Engineer: The site on large ribosomal subunit protein uL10 is largely a stretch of greasy helix surface, bordered by loops and a few charges. How does a small helical binder cover the nonpolar parts while satisfying the polar ones?

The target sequence is MDRAQKEKVVEELGQIFESSGVVVVSRYEGLTVADMTDLRARARAAETQVRVAKNRLAKIALEGTPSESIAQYLEGMTVLTYSEDPVAAAKVVEDFAKDNKKLEILGGTMGGAALDRAGVEAVSKMPSREELISQIVGCIGAPASNIAGAIGAPASNIASILSTIEEKGEAA

The starting binder is GKKKKKKKLLKLAIKIYYKQRFNILMETIKDVKKIAKKIMKKSKGLSKKIRKQIKKQINEILKNLKKLKKKLLKQYKILMKLV

Co-folded model of the target and the binder:
């Protein structure tokens, strides 16, 4: 790799570290190509990125940034998992590690604050906005359908009923 | 030191993240209560049996949402102890 290519990689990594809400560093030694493909597929589904980069170049990209703390984890065969959402990458990596013990979660950073292994696990348990909305819909579901049936409306979720009633209320 | 300041930043970030989630849930509970009042008002022409059934289902929604609120608070408390 020539100097121009190294400088481009450092620049790309710098942009990743600046734009991400969370970055998780994992050791991927022992993972097959199929395992990595699975990790990348899971990450893609959660709007999360996976990047294998040379540790030396990543350390250079981290100098002077809020995420500088993760340089301590960049030893051996490491992979970066990162997302704009401050929780998504942690969830992806923790869920994958449950299925595949060969992935070793080392730590990470969230908003410039260092996360150790326990910190990554704790962050992964924070509900995403989408997960919370899904849980709320689950709380409303069947009772809302029963109400719609009782008042003669077509079967629908509470969001539809709430929107309809709210719309009529605002016009009044 | 530096380590103590970084830990305070992490706790603050977690607090803000959960506050945003609690706000969504609390606004949902508020909206459900508001719409429940409108449903009961519009249901005055229905039988007492049907109105009781509607009220029961509204109460079940609120019970489920309050349970979710308690679960979220418990998760927050556990996380704050770990970090």
């Amino acid at each position: 790799m020539d100097r121009a290519q190294k400088e481009k990689v450092v620049e790309e990594l710098g942009q990743i570290f600046e734009s991400s809400g969370v970055v998780v560093v994992s050791r991927y030694e022992g993972l097959t190509v199929a395992d990595m493909t699975d990790l990348r597929a899971r990450a893609r589904a959660a709007e999360t990125q996976v990047r294998v980069a040379k540790n030396r170049l990543a350390k250079i990209a981290l100098e002077g940034t809020p995420s500088e703390s993760i340089a301590q984890y960049l030893e051996g065969m490491t992979v970066l998992t990162y997302s704009e959402d401050p929780v998504a990458a942690a969830k992806v990596v923790e869920d994958f590690a449950k299925d595949n013990k060969k992935l070793e979660i080392l730590g990470g950073t969230m908003g410039g604050a260092a996360l150790d292994r326990a910190g990554v696990e704790a962050v992964s348990k924070m509900p995403s906005r989408e997960e919370l909305i899904s849980q709320i819909v689950g709380c409303i579901g069947a009772p809302a359908s029963n109400i719609a049936g009782a008042i003669g409306a077509p079967a629908s979720n509470i969001a539809s009923i709430l929107s309809t009633i709210e719309e009529k209320g605002e016009a009044a | 030191g530096k380590k103590k300041k970084k830990k305070k930043l992490l706790k603050l970030a977690i607090k803000i993240y959960y506050k945003q989630r609690f706000n969504i849930l609390m606004e949902t509970i508020k909206d459900v209560k508001k719409i429940a009042k409108k449903i009961m008002k519009k249901s005055k022409g229905l039988s007492k049996k049907i109105r009781k059934q509607i009220k029961k289902q509204i109460n079940e929604i609120l019970k489920n949402l309050k349970k979710l609120k308690k679960k979220l608070l418990k998760q927050y408390k556990i996380l704050m102890k770990l970090v």

Analyst: It lays two helices against that surface. Everything I say about structures and binding comes from computed predictions, with nothing measured. Each step mutates the template, meaning the best binder so far.

Engineer: What's the likely effect of R21V/K38L/N64I/L65F? Binder R21 hydrogen-bonds to the target's P127 backbone, and K38 grazes target E166. N64 bonds to the target's C139 backbone, while L65 rests on I136 and C139.

Analyst: Likely a large loss in binding, with no reliable pose to inspect. Valine and isoleucine cannot make those side-chain hydrogen bonds, which may contribute.

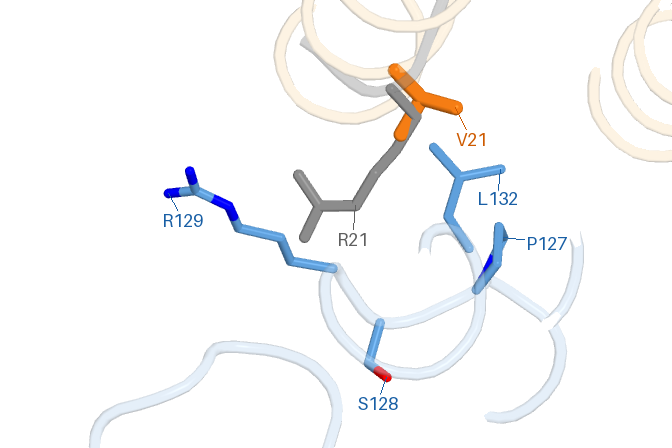
R21V overlaid on the template's pose near target P127, S128, R129 and L132, with the old side chain gray, the new one orange and the target blue. Only one of the repeated predictions is pictured each time, with dashes for its possible hydrogen bonds; the text counts only contacts that most of the models share.

Engineer: Does T28I/L68A damage the interface? T28 only brushes target I136, and L68 lies against target Q135, I136 and C139.

Analyst: Yes, binding likely suffers badly, and the binder's placement is uncertain. Alanine may leave a hollow where leucine covers the target helix, though T28I could share the blame.

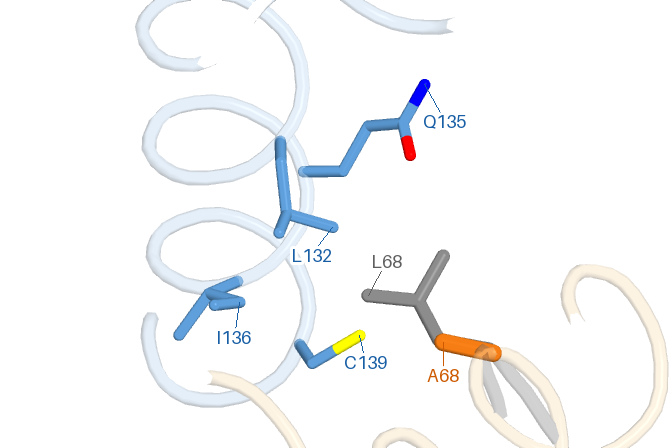
L68A overlaid on the template's pose, with target L132, Q135, I136 and C139.

Engineer: Is Q20E/I50T/E60I/Q75M a downgrade? Q20 has no stable partner. I50 grazes target A150, E60 sits on target P143, and Q75 skims target K125 and P127.

Analyst: No, a predicted upgrade, and it becomes the template. E20 forms a salt bridge with target R129. T50 settles on A150, I60 keeps P143, and M75 covers M126 and P127, while binder Y18 leaves that pair. Matching a charge and putting nonpolar side chains on nonpolar surface plausibly helps, but no mutation can be credited alone.

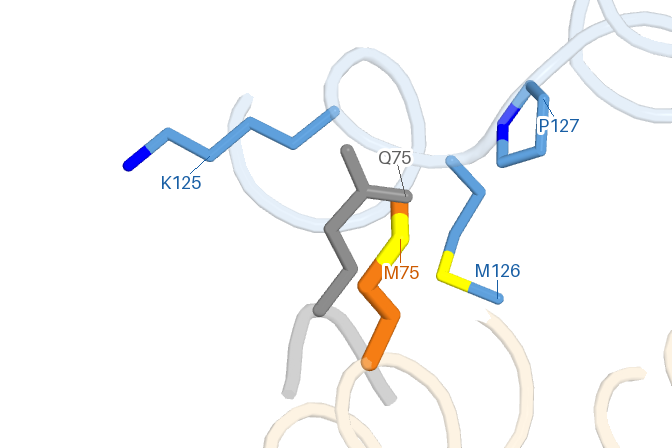
Q75M beside target K125, M126 and P127.

Engineer: What should we expect from L10W/Y17L/E27T/L65V? L10 touches target M110, A113 and L115. Y17 spans target P86, V87, M110 and M126 and bonds to the P127 backbone. E27 meets target K168, and L65 covers I136 and C139.

Analyst: Likely a large loss in binding. W10 contacts target L115 and G119, L17 keeps only V87 and M126, T27 has no steady partner, and V65 hardly reaches C139. Binder N64 also loses its backbone bond. The smaller side chains at 17 and 65 probably leave both helices less well seated.

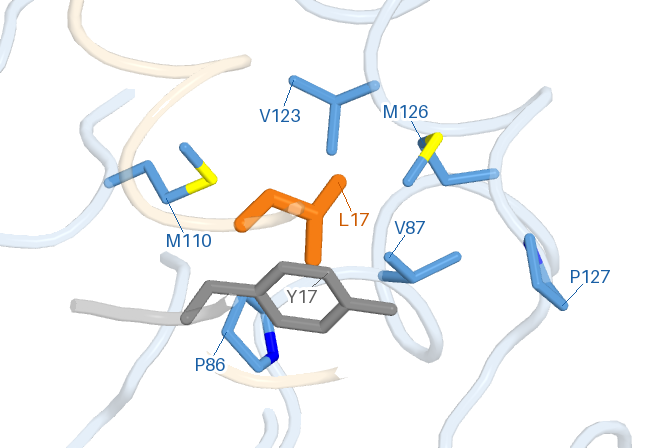
Y17L among target P86, V87, M110, V123, M126 and P127.

Engineer: Does L9V/I54F/I58V/L65V harm the interface? L9 rests on target P66 and A113, I54 on target I147 and I151, and L65 on I136 and C139. I58 just reaches I147.

Analyst: Yes, binding likely suffers severely, and no dependable pose emerges. Everything stays hydrophobic, so shape may be the trouble. The valines also favor a helix less than the leucines they replace.

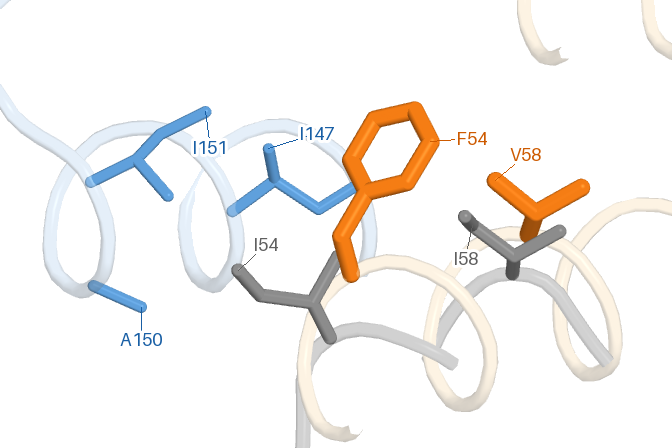
I54F/I58V near target I147, A150 and I151.

Engineer: Should E20D/I35Y count as a downgrade? E20 pairs with target R129, and I35 touches target I161.

Analyst: Yes, a predicted downgrade. D20 keeps the salt bridge and Y35 keeps I161, but binder M75 comes off target M126 and P127. The shorter acid might shift the binder, although the contacts don't establish a cause.

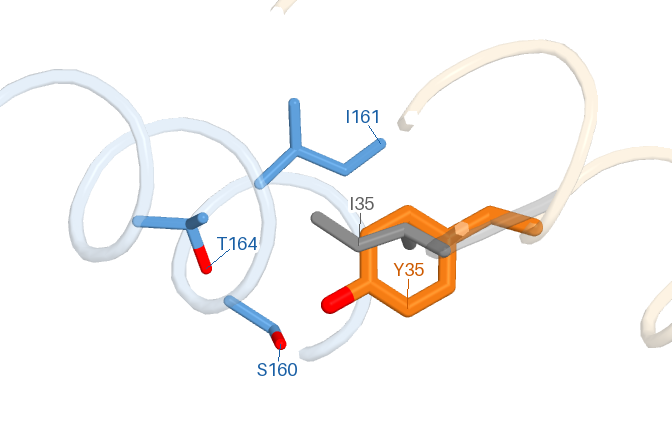
I35Y beside target S160, I161 and T164.

Engineer: What's the likely effect of I24F/L68Y? I24 lies on target R129 and L132, and L68 on target L132, Q135, I136 and C139.

Analyst: Likely a steep loss in binding. F24 touches target L132, I136 and A172, Y68 gives up I136 and C139, and binder E20 loses its salt bridge. The rings may be too bulky for spaces that aliphatic side chains fill neatly.

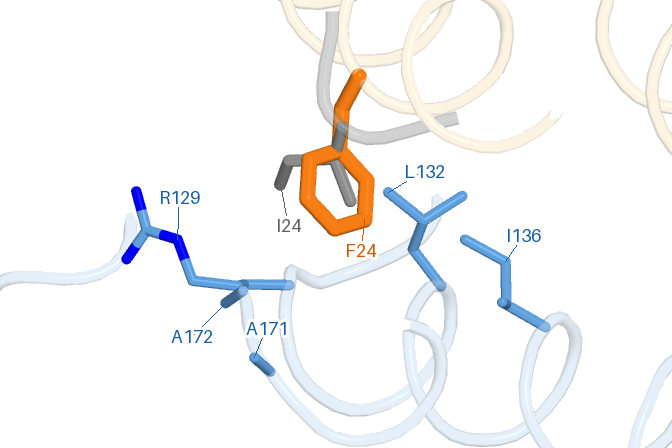
I24F with target R129, L132, I136, A171 and A172.

Engineer: Is I14W/R21H/T50M/Q57L damaging? I14 touches target M110, and T50 target A150. In this template R21 pairs with target D85, bonds to the P127 backbone, and lies against L132 and the like-charged R129. Q57 contacts target P143 and I147 and hydrogen-bonds to N146.

Analyst: Yes, binding likely suffers greatly. Without a trustworthy pose I can only infer why: leucine cannot bond to N146, histidine lacks arginine's reach, and tryptophan may crowd M110.

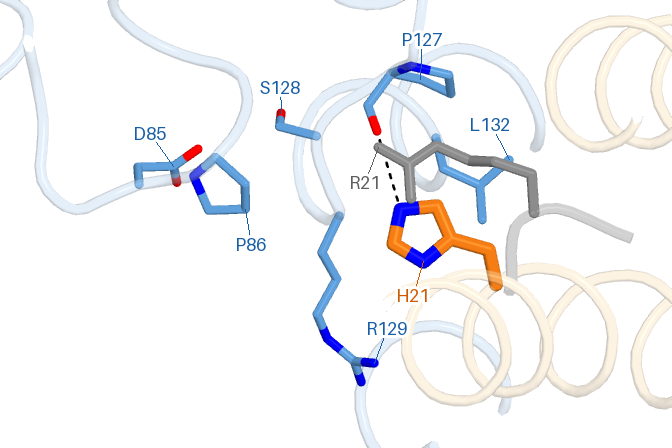
R21H near target D85, P86, P127, S128, R129 and L132.

Engineer: Would L9I/A13N/E20F/L79F be a downgrade? L9 contacts target P66 and A113, A13 target M110, E20 target R129, and L79 target A122 and M126.

Analyst: Yes, a large predicted downgrade. F79 adds target V123, but I9 and N13 have no lasting contacts and F20 merely grazes R129. Binder R21 also loses target D85. Giving up salt bridges and first-helix packing probably outweighs the added contact.

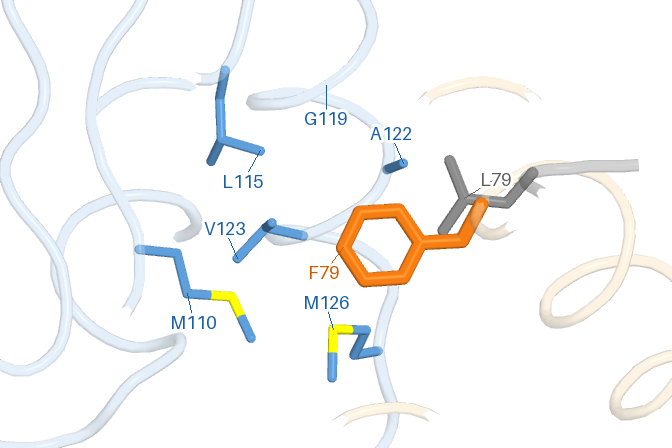
L79F among target M110, L115, G119, A122, V123 and M126.

Engineer: What does R21M/I61M likely do? R21 has its polar links to target D85 and P127, close to R129 and L132. I61 sits on target I140 and P143.

Analyst: Likely no real change in binding, so the template stays. M21 keeps only L132, while M61 adds target A144 and binder Y17 bonds to the target's R129 backbone. Those gains, and relief from having two arginines side by side, may offset the lost links. So R21 is not indispensable, at least alongside M61.

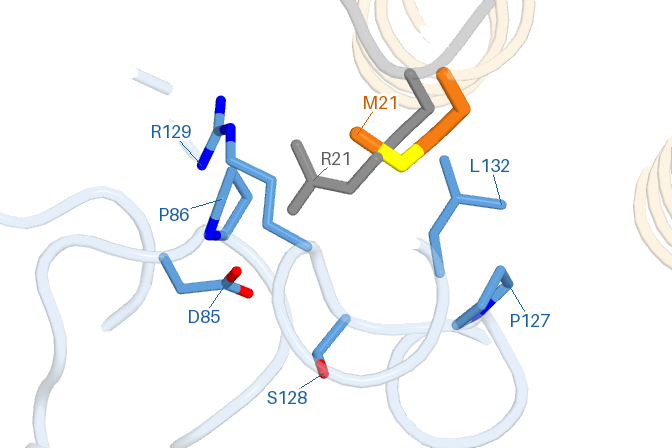
R21M near target D85, P86, P127, S128, R129 and L132.

Engineer: Does R21Q/L46Y/T50Y/N64I hurt the interface? Besides R21 at target D85 and P127, this involves loop residue L46 on target I151, T50 on A150, and N64 bonded to the C139 backbone.

Analyst: Yes, binding likely suffers heavily, with no convincing pose. Since arginine can be replaced at 21, I suspect the bulky tyrosines or the loss of N64's amide, though glutamine isn't cleared.

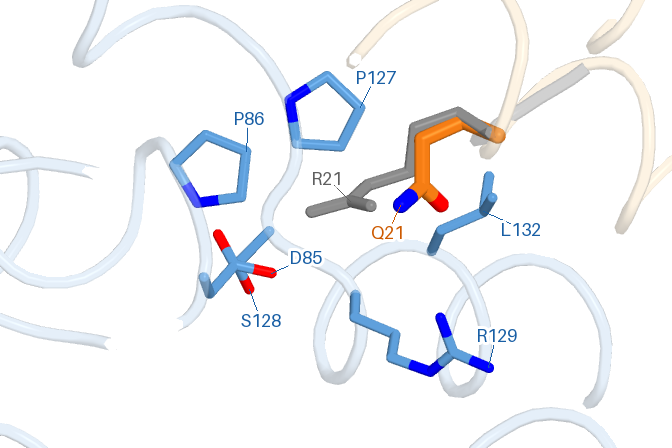
R21Q overlaid on the template's pose, with target D85, P86, P127, S128, R129 and L132.

Engineer: Is T28F/D31T a downgrade from the template? T28 touches target I165, and D31 forms a salt bridge with target K168.

Analyst: No, essentially a lateral move in the predictions, and it isn't kept. F28 reaches target I136 and I140, while T31 has no stable partner. New hydrophobic packing may balance the lost charge pair, or neither may matter much.

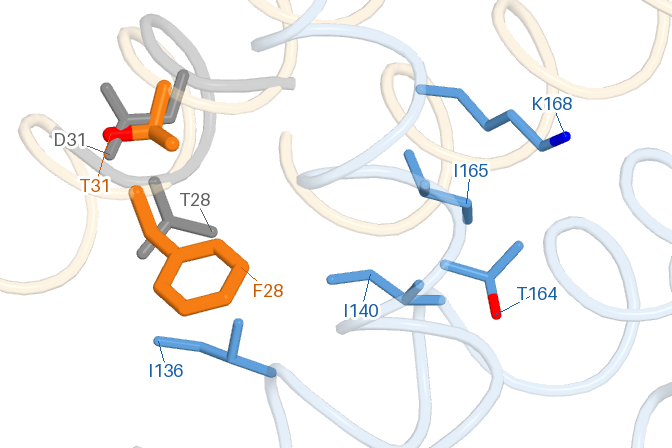
T28F/D31T with target I136, I140, T164, I165 and K168.

Engineer: What's the likely result of E20Y/I60L/L65F/L79V? E20 pairs with target R129. I60 rests on target P143, L65 on I136 and C139, and L79 on A122 and M126.

Analyst: Likely a major loss in binding, and the pose is unresolved. Tyrosine cannot replace the salt bridge. Both smaller and larger residues at 65 now accompany losses, hinting at a close fit for leucine, though always with other mutations present.

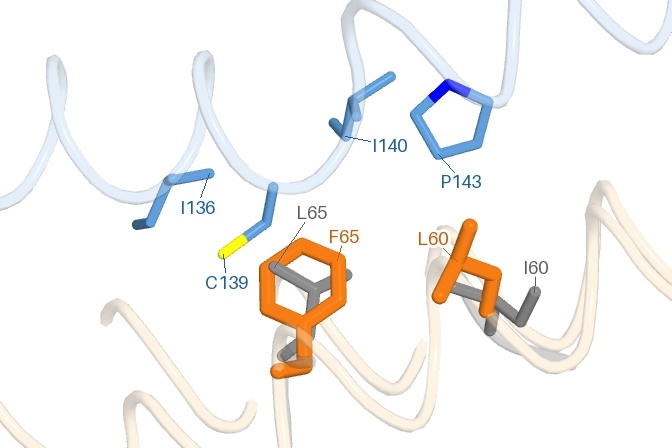
L65F/I60L beside target I136, C139, I140 and P143.

Engineer: Would L10R/E20K/L72K/L79I damage the interface? L10 covers target M110, A113 and L115, and E20 pairs with R129. L72 lies on target P127, and L79 on A122 and M126.

Analyst: Yes, binding likely suffers badly, and the model cannot place the binder with confidence. Lysine at 20 would face a like charge, while R10 and K72 would bring charges onto nonpolar patches.

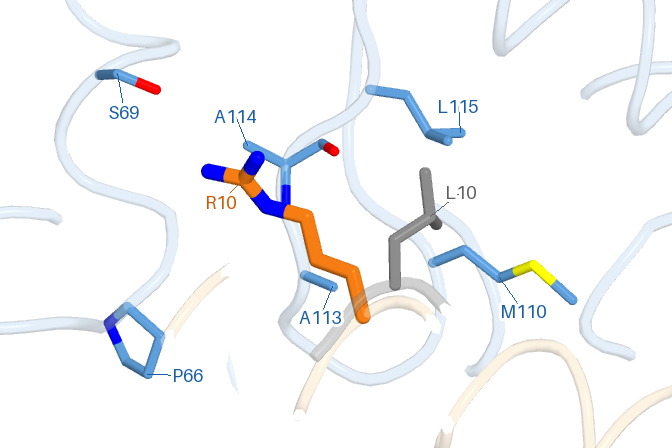
L10R overlaid on the template's pose, with target P66, S69, M110, A113, A114 and L115.

Engineer: Should we consider I14Y/Y17W/N64F/M75W a downgrade? I14 and Y17 share target M110, and Y17 also bonds to the P127 backbone. N64 bonds to target C139, and M75 covers M126 and P127.

Analyst: Yes, a severe predicted downgrade, with no credible pose. Larger rings at 14, 17 and 75 may compete for room around M110 and M126, and phenylalanine cannot supply N64's hydrogen bond.

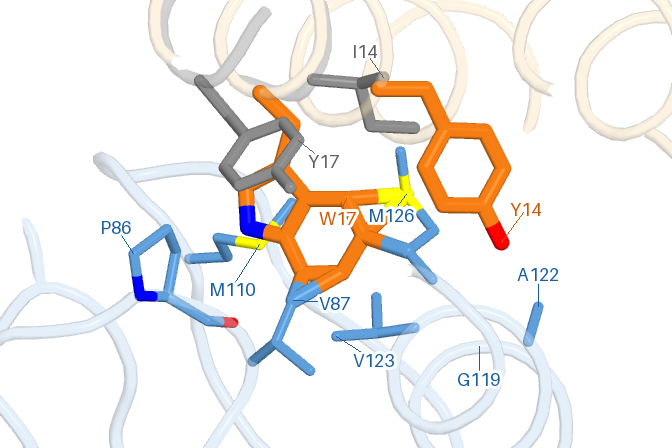
Y17W/I14Y among target P86, V87, M110, G119, A122, V123 and M126.

Engineer: What effect is I54Y/I61L/L68D/L72I likely to have? I54 contacts target I147 and I151, I61 target I140 and P143, and L72 target P127. L68 spans target L132, Q135, I136 and C139.

Analyst: Likely a large loss in binding, with no settled pose. Burying aspartate against that hydrophobic patch is a plausible cause, though it isn't isolated from the other mutations.

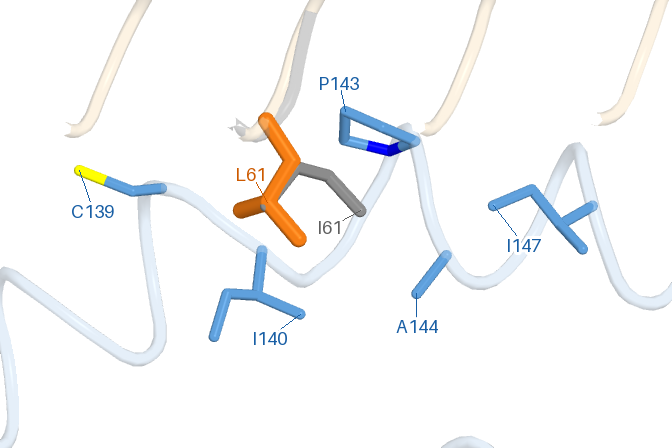
I61L overlaid on the template's pose, with target C139, I140, P143, A144 and I147.

Engineer: Does K6Q/Q57N damage the interface? K6 barely reaches target S69. Q57 lies against target P143, N146 and I147 and hydrogen-bonds to N146.

Analyst: No, it likely benefits binding, and it becomes the template. Q6 gains a hydrogen bond to the target's A114 backbone, while N57 keeps the same partners and the N146 bond. The new bond may secure the start of the first helix, or the shorter amide may fit better; the two effects can't be separated.

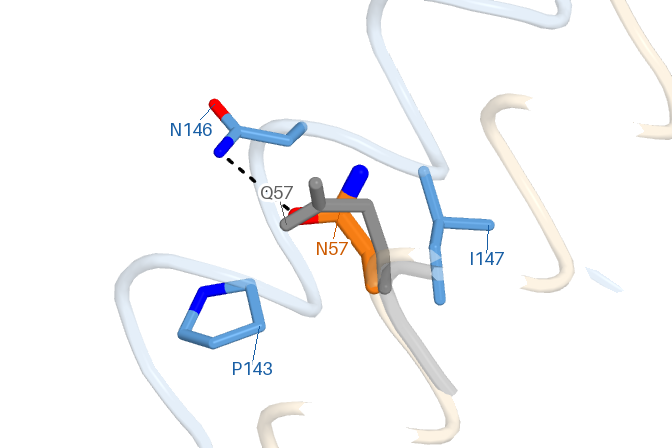
Q57N beside target P143, N146 and I147.

Engineer: Which design comes out best overall?

Analyst: That one, carrying K6Q/Q20E/I50T/Q57N/E60I/Q75M. It is predicted to be far better than the start, and its interface is modelled with confidence.

Its sequence is GKKKKQKKLLKLAIKIYYKERFNILMETIKDVKKIAKKIMKKSKGLSKKTRKQIKKNINIILKNLKKLKKKLLKMYKILMKLV

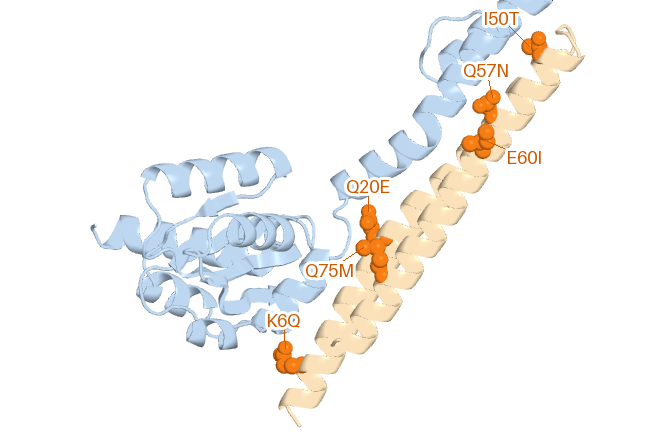
The whole final complex, with the target pale blue, the binder pale orange and the side chains that differ from the start as orange spheres.

Engineer: So what does this target want from a binder?

Analyst: The predictions favor aliphatic side chains along the target's helices from L132 to I151, supplied by binder I24, L25, I54, I60, I61, L65 and L68. Binder L10, A13 and I14 cover target M110, while L72, M75 and L79 line the patch around M126 and P127. Y17 links those patches and bonds to the backbone.

Among polar groups, they favor glutamate at 20 facing target R129, and amides at 6, 57 and 64 for the target's A114 backbone, N146 and C139 backbone. R21 pairs with target D85, though methionine is tolerated there together with M61.

They disfavor shrinking L65 or L68, putting charges on nonpolar patches, removing the acid at 20 or the amides at 57 and 64, and forcing large rings into already filled positions, although a ring fits at 28. Since every step combines mutations, these preferences remain inferences.